The binder covered a surface of a bacterial AMIN domain-containing protein made up of an exposed strand edge, a short helical turn and a loop bearing two adjacent phenylalanines.

Target sequence: MMARFLGAALLCTLTLTGAQSAVAQSMEDEVKDMSWIGFQQFKEVSRVLVRTTEPVKYKVDTSKPNLVTLILENVNVPLKNNTRQLDTRFFDSPVRYIQPKVIEGPSPSVRIDIYLRRQVPFKEVQNDNVLSLDFQRQ

Starting minibinder, 64 residues: QPLEFFVFNTPPPEGLGDEEPFLFYFEDDDDDEPYQAYVRLKKGASEEDLELAKKIIEKAKKLR

Modelled complex:
Amino acid sequence: MMARFLGAALLCTLTLTGAQSAVAQSMEDEVKDMSWIGFQQFKEVSRVLVRTTEPVKYKVDTSKPNLVTLILENVNVPLKNNTRQLDTRFFDSPVRYIQPKVIEGPSPSVRIDIYLRRQVPFKEVQNDNVLSLDFQRQ
Amino acid sequence: QPLEFFVFNTPPPEGLGDEEPFLFYFEDDDDDEPYQAYVRLKKGASEEDLELAKKIIEKAKKLR
């Protein structure tokens, strides 16, 4: 890119654009926030619910028995209480408890471990800033 | 259904909690571990529903 090798007058307008490119790169690398996590028990499903400041890229790992791990990429947790365990043992639910954790790094991730009493089907949906996993109760 | 069951450790966002207040919640006296269990009563909740909600709170306190 000519702006990067230009220190000089021939591309003065591009050097100003270079500064704006640095700002644009910073905005593209912006870390999102998980602002809330909760559990809601319905008649037919148990819902794990996550709210973020923007839609996020996520992965779901089911490789271990009775464990569903949700990984939010490029996400921080600004409120410490949203990293605390959610204990759901009290409910008639396949979900036993939920443990969020921030994985530190140059691009942080949030790992949300959902521990199950037994393996059940679940459905994942992201709608705008809300990501939910709905576990079948049967 | 007159009772709705929630678990969270921070106040829910607007739109999640409608006009009806939560009946109860735990605030853990441990400075680092507030655990909150909530039951919301809807309009038309009976005295039996209220007693059930109280039992749920008492059981949740014992499990902590």
């Amino acid at each position: 890119m000519m702006a990067r090798f230009l220190g000089a007058a021939l591309l003065c307008t591009l050097t100003l654009t270079g500064a704006q490119s640095a700002v644009a790169q910073s905005m593209e690398d912006e870390v999102k926030d998980m602002s809330w996590i909760g559990f809601q028990q319905f008649k037919e499903v148990s819902r794990v619910l996550v709210r973020t400041t923007e839609p996020v890229k996520y992965k779901v790992d089911t490789s271990k028995p009775n464990l569903v791990t949700l990984i939010l990429e490029n996400v921080n947790v600004p409120l410490k209480n949203n990293t605390r365990q959610l204990d759901t043992r009290f409910f008639d639910s396949p979900v036993r408890y939920i443990q969020p954790k921030v994985i530190e790094g140059p691009s942080p991730s949030v790992r949300i471990d959902i521990y199950l009493r037994r393996q059940v089907p679940f459905k994942e949906v992201q709608n705008d800033n809300v990501l939910s996993l709905d576990f079948q109760r049967q | 259904q007159p009772l709705e069951f929630f678990v969270f450790n921070t106040p829910p966002p607007e739109g999640l909690g409608d006009e009806e207040p939560f009946l109860f919640y735990f605030e853990d006296d441990d400075d680092d571990e507030p655990y909150q269990a909530y039951v919301r009563l809807k309009k038309g909740a009976s005295e039996e529903d209220l007693e059930l909600a109280k039992k749920i709170i008492e059981k949740a306190k014992k499990l902590r």

The binder's first strand paired with target Phe39 and Gln41, and the following loop lay over target Trp36. An acidic binder loop approached target Lys80 and Arg84, while the binder's helix rested on target Phe90. All structures and outcomes here were computed, not measured.

The first step combined Leu16→Ala, in a loop touching target Trp36, with Leu63→Arg, on the helix against target Phe90. The variant was predicted to bind comparably to the start, which remained the working design. Ala16 made no lasting contact, Arg63 only grazed target Asp87, and binder Thr10 lost some packing. Both leucines were probably peripheral to the interface.

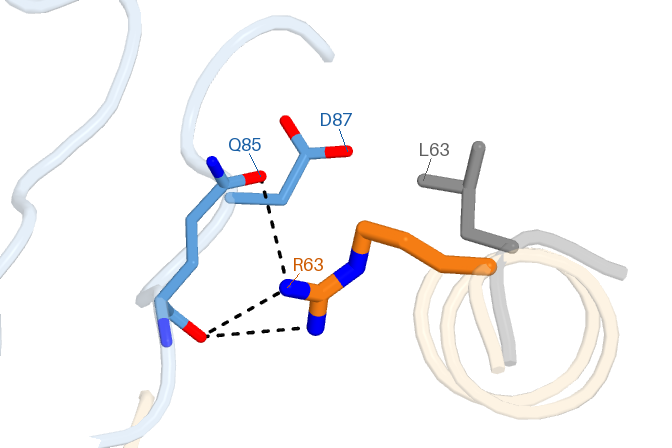
Leu63→Arg near target Gln85 and Asp87, with the old binder overlaid on the new pose, the old side chain gray, the new one orange and target residues blue. These views use one predicted model apiece and draw its polar contacts as dashes; the description keeps to bonds found in a majority of the models.

The second step paired Phe6→Leu, on the first strand against target Gln40, with Asn9→Asp. The loop asparagine had touched target Asn81 and hydrogen-bonded to the backbone of target Gln85. So edited, the binder was expected to bind less strongly. It could not be placed reliably, and the two effects could not be separated.

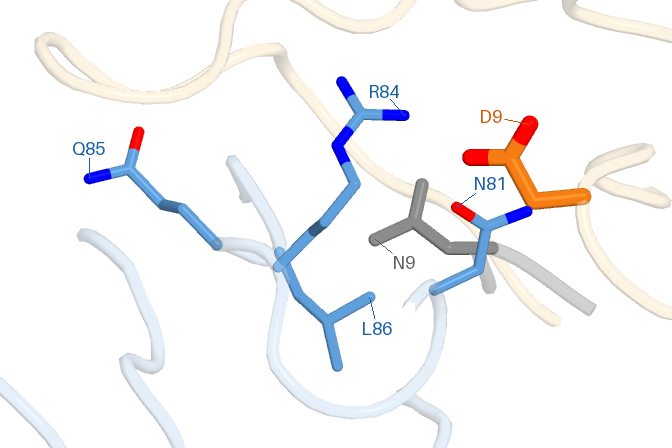
Asn9→Asp overlaid on the earlier pose, with target Asn81, Arg84, Gln85 and Leu86.

Lys55→Gln changed a helix residue that had no persistent target contact. It was modelled as binding-neutral and was not kept. Glutamine also stayed clear of the target, so the charge here apparently mattered little in this design.

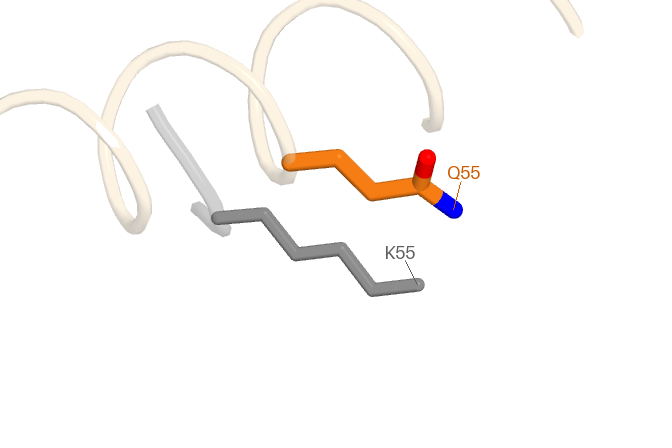
Lys55→Gln, with no target residue near enough to draw.

Next, Asn9→Val replaced the amide beside target Asn81 and Gln85, and Lys59→Gln changed a helix residue lying on target Phe90. According to the prediction, the pair made the binder worse at holding the target. No dependable pose emerged. Valine's side chain cannot hydrogen-bond, a plausible cause, though the helix substitution may have contributed.

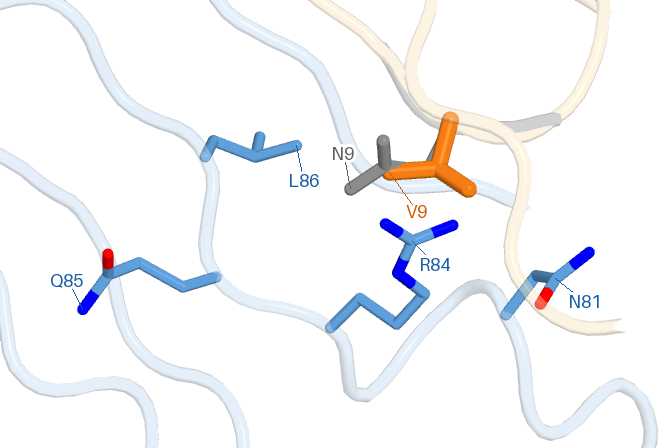
Asn9→Val among target Asn81, Arg84, Gln85 and Leu86.

Phe5→Glu came with Glu33→Asp. Binder Phe5 had paired its backbone with target Gln41 and set its ring against target Phe91, while the backbone of Glu33, in the acidic loop, had bonded to target Arg84. When both were introduced, predicted binding declined and the pose became uncertain. A carboxylate would probably suit the target's aromatic ring poorly, but neither substitution was tested alone.

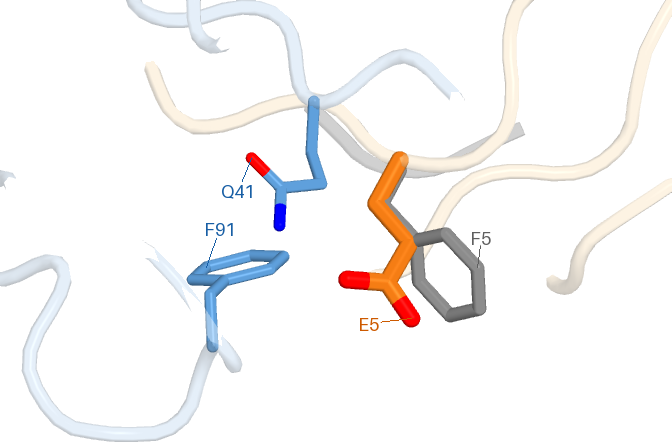
Phe5→Glu beside target Gln41 and Phe91.

Asn9→Asp was then tried by itself, again altering the contact with target Asn81 and Gln85. Binding was expected to be weaker than the working design's, with no reliable placement. Asparagine can donate a side-chain hydrogen bond to a backbone carbonyl, whereas aspartate and valine cannot, so a missing donor would fit every variant at this position.

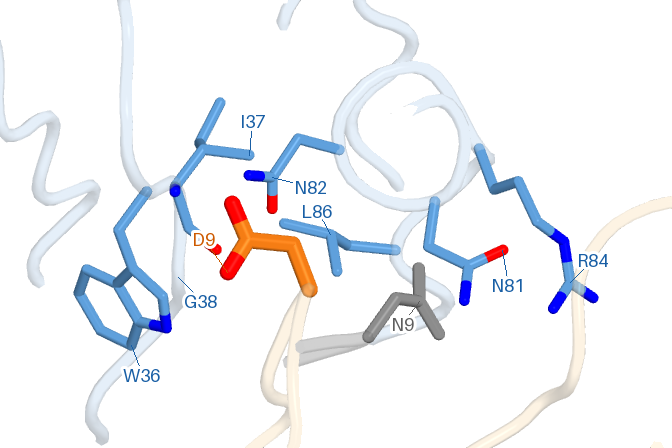
Asn9→Asp overlaid on the earlier pose, with target residues including Trp36, Asn81, Asn82 and Arg84.

The seventh step joined Phe5→Arg, facing target Phe91, to Tyr35→Phe, on the third strand, where tyrosine had brushed target Arg84 and Gln85. This was a weaker predicted binder than the working design, and its pose was unresolved. Both charges at position 5 had now fared poorly, suggesting a need for a hydrophobic side chain, although each came with a second substitution.

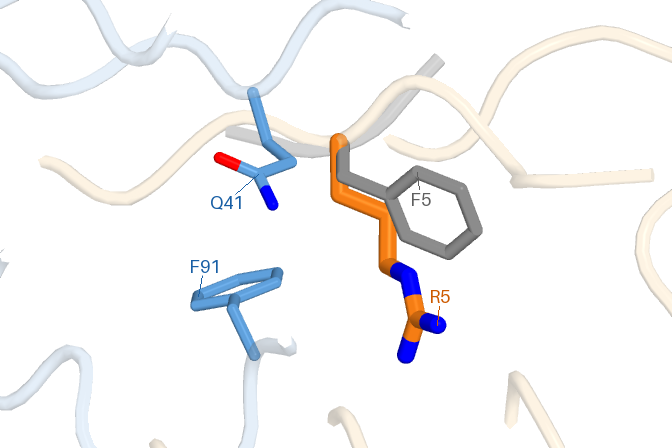
Phe5→Arg beside target Gln41 and Phe91.

Val7→Ile and Glu14→Asp followed together. On the first strand, Val7 had paired with target Phe39 and nestled among target Phe39, Leu86 and Phe91; loop residue Glu14 had no regular partner. With these substitutions the binder was predicted to bind far more strongly, and it became the working design. Ile7 kept valine's contacts, and Asp14 formed a salt bridge with target Arg51. Isoleucine's extra carbon may have filled the hydrophobic patch better, and the shorter acid may have been better placed, but their shares were unknown. Elsewhere, binder Glu4, Phe6 and Asn9 gained packing, while Leu63 left target Phe90.

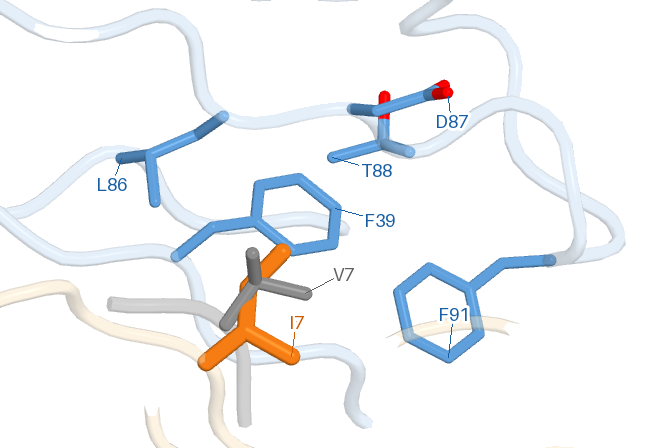
Val7→Ile among target Phe39, Leu86, Asp87, Thr88 and Phe91.

Lys55→Ile altered a helix residue that, in the new working design, lay against target Phe90. It greatly hindered predicted binding and left no trustworthy pose. Perhaps a long, flexible, polar side chain suited this site better than a β-branched one, which would also fit glutamine's earlier neutrality.

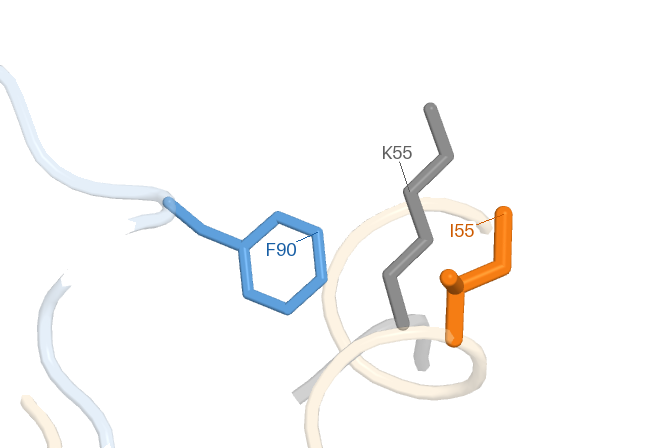
Lys55→Ile overlaid on the earlier pose, beside target Phe90.

Thr10→Ile changed a loop residue that touched target Leu79, Asn81 and Asn82, hydrogen-bonding to Asn82 through its side chain and to target Trp36 through its backbone. By the prediction, the binder became far worse at holding the target and could not be positioned with confidence. Isoleucine likely added too much bulk to a snug site while removing the bonding hydroxyl.

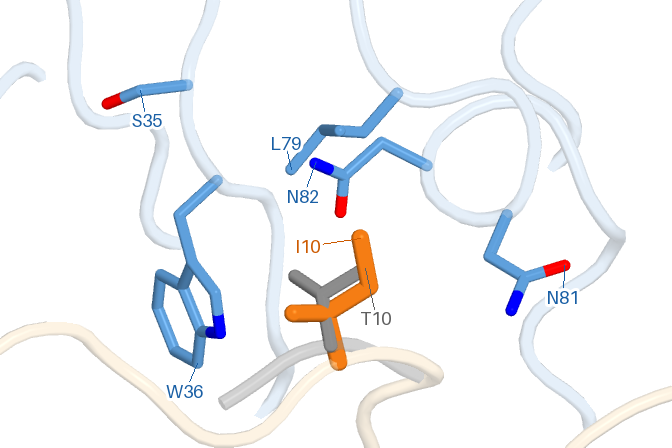
Thr10→Ile among target Ser35, Trp36, Leu79, Asn81 and Asn82.

Leu52→Ile reshaped a helix side chain touching target Phe90 and Phe91. When it was introduced, computed binding declined sharply. Ile52 reached only Phe91, and binder Phe6 and Ile7 lost contact with target Phe39 and Leu86, respectively. Moving the branch nearer the backbone may have disturbed packing shared by helix and strand.

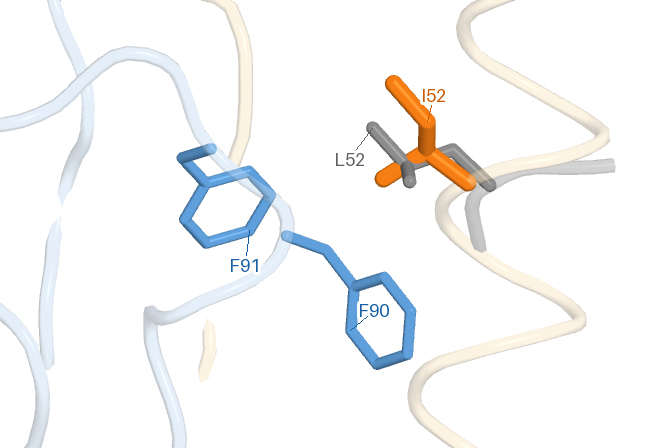
Leu52→Ile beside target Phe90 and Phe91.

The twelfth step combined Glu33→Asp with Lys59→Glu. Binder Glu33 now lay along target Leu79, Lys80 and Asn81, hydrogen-bonding to the latter two. Binder Lys59 touched target Phe90 and formed a salt bridge with target Asp87, close to the like charge of target Arg89. Binding was expected to be far weaker than the working design's. Asp33 bridged to target Lys80 and Arg84, and Glu59 to Arg89, but these pairings apparently did not repay the lost hydrogen bonds, Asp87 bridge and first-strand packing.

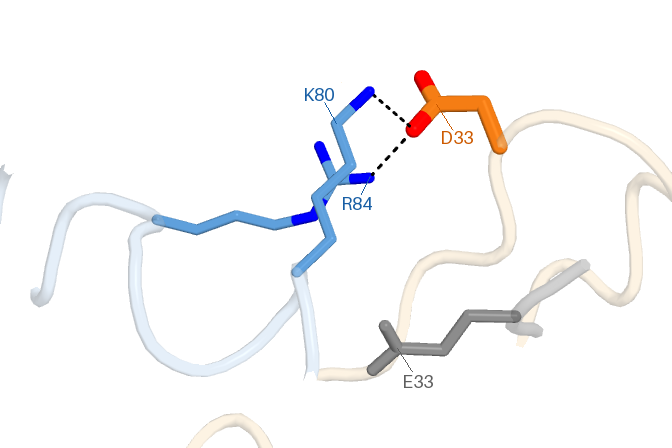
Glu33→Asp near target Lys80 and Arg84, with the old binder overlaid on the new pose.

Lys55→Trp put a large aromatic in place of the lysine against target Phe90. The result was a far weaker predicted binder. Trp55 found no stable contact, and binder Pro2 and Leu3 lost their hold on target Gln40, Phe42 and Lys43. The rigid ring probably could not lie where lysine had, though the local contacts did not explain those distant losses.

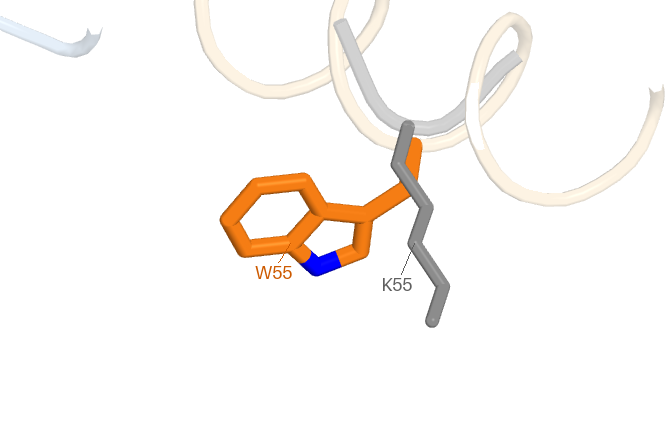
Lys55→Trp, with the old binder overlaid on the new pose and no target residue near enough to draw.

Ile7→Ala shortened the strand residue seated among target Phe39, Leu86 and Phe91. Edited this way, the binder was modelled as binding far less strongly, without a settled pose. A lone methyl presumably left unfilled the patch that valine and isoleucine had covered.

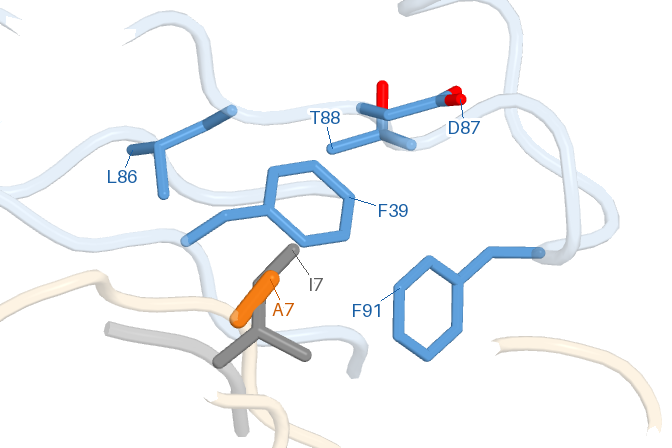
Ile7→Ala among target Phe39, Leu86, Asp87, Thr88 and Phe91.

Asp31→Glu lengthened a loop acid paired with target Lys80, while Lys59→Glu again reversed the charge beside target Asp87 and Phe90. Together they hindered predicted binding. Glu31 lost its partner, and binder Glu33 lost some contact with target Asn81. Glu59 stayed on Phe90 but exchanged Asp87 for target Arg89. That exchange appeared in two weaker variants and may have been unfavorable, but it was never isolated.

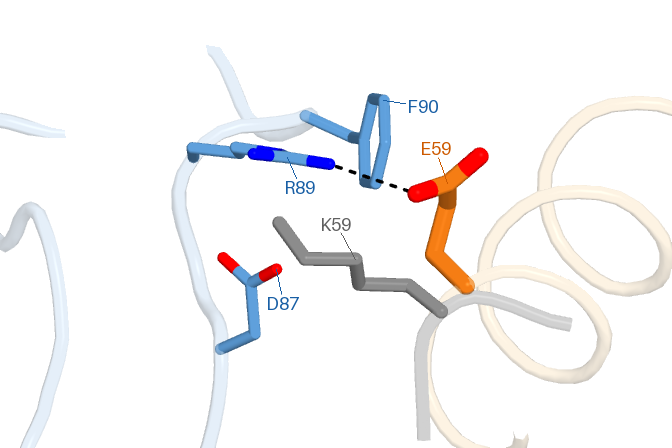
Lys59→Glu beside target Asp87, Arg89 and Phe90.

Leu3→Pro changed the residue just before the first strand, which touched target Gln40 and Phe42. According to the prediction, it made the binder better at holding the target, and it was kept. Pro3 retained both contacts, while binder Pro2 lost a backbone bond to target Lys43 and binder Glu4 lost packing. The contacts did not explain the gain; proline may have stiffened the entry to the strand.

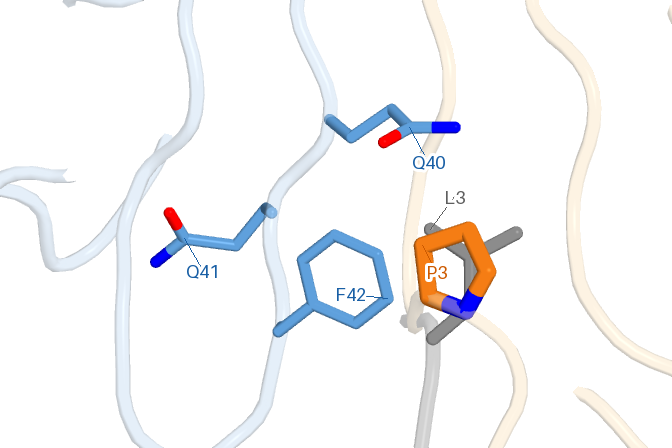
Leu3→Pro beside target Gln40, Gln41 and Phe42.

The best design overall carried Leu3→Pro, Val7→Ile and Glu14→Asp. It was predicted to bind far better than the start, with a confidently modelled interface.

Final sequence: QPPEFFIFNTPPPDGLGDEEPFLFYFEDDDDDEPYQAYVRLKKGASEEDLELAKKIIEKAKKLR

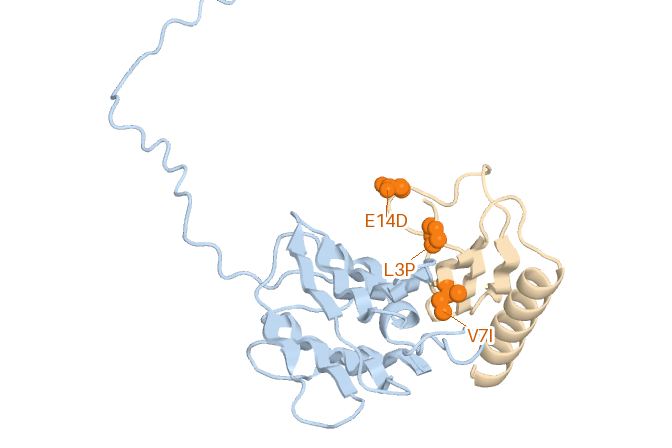
The final complex, with the target pale blue, the binder pale orange and side chains that differ from the start as orange spheres.

The predictions favored a binder strand paired with target Phe39 and Gln41, with proline at position 3, phenylalanine at 5 and isoleucine at 7 to cover the hydrophobic surface. In the following loop they favored a hydrogen-bond donor at 9 and a small hydroxyl side chain at 10. Asp14 met target Arg51, though its benefit was never separated from Ile7's. On the helix, Leu52, Lys55, Ile56 and Lys59 covered target Phe90, while the binder's acidic loop, with Asp31 and Glu33 at their original lengths, faced target Lys80 and Asn81. Binder positions 16 and 63 tolerated change in the starting design.

The predictions argued against alanine at binder position 7, losing the polar bonds at 9 or 10, isoleucine at 52 or 55, and tryptophan at 55. Less certainly, they also disfavored charge at 5 and an acid at 59. New salt bridges did not by themselves signal stronger predicted binding when packing and hydrogen bonds were lost alongside them.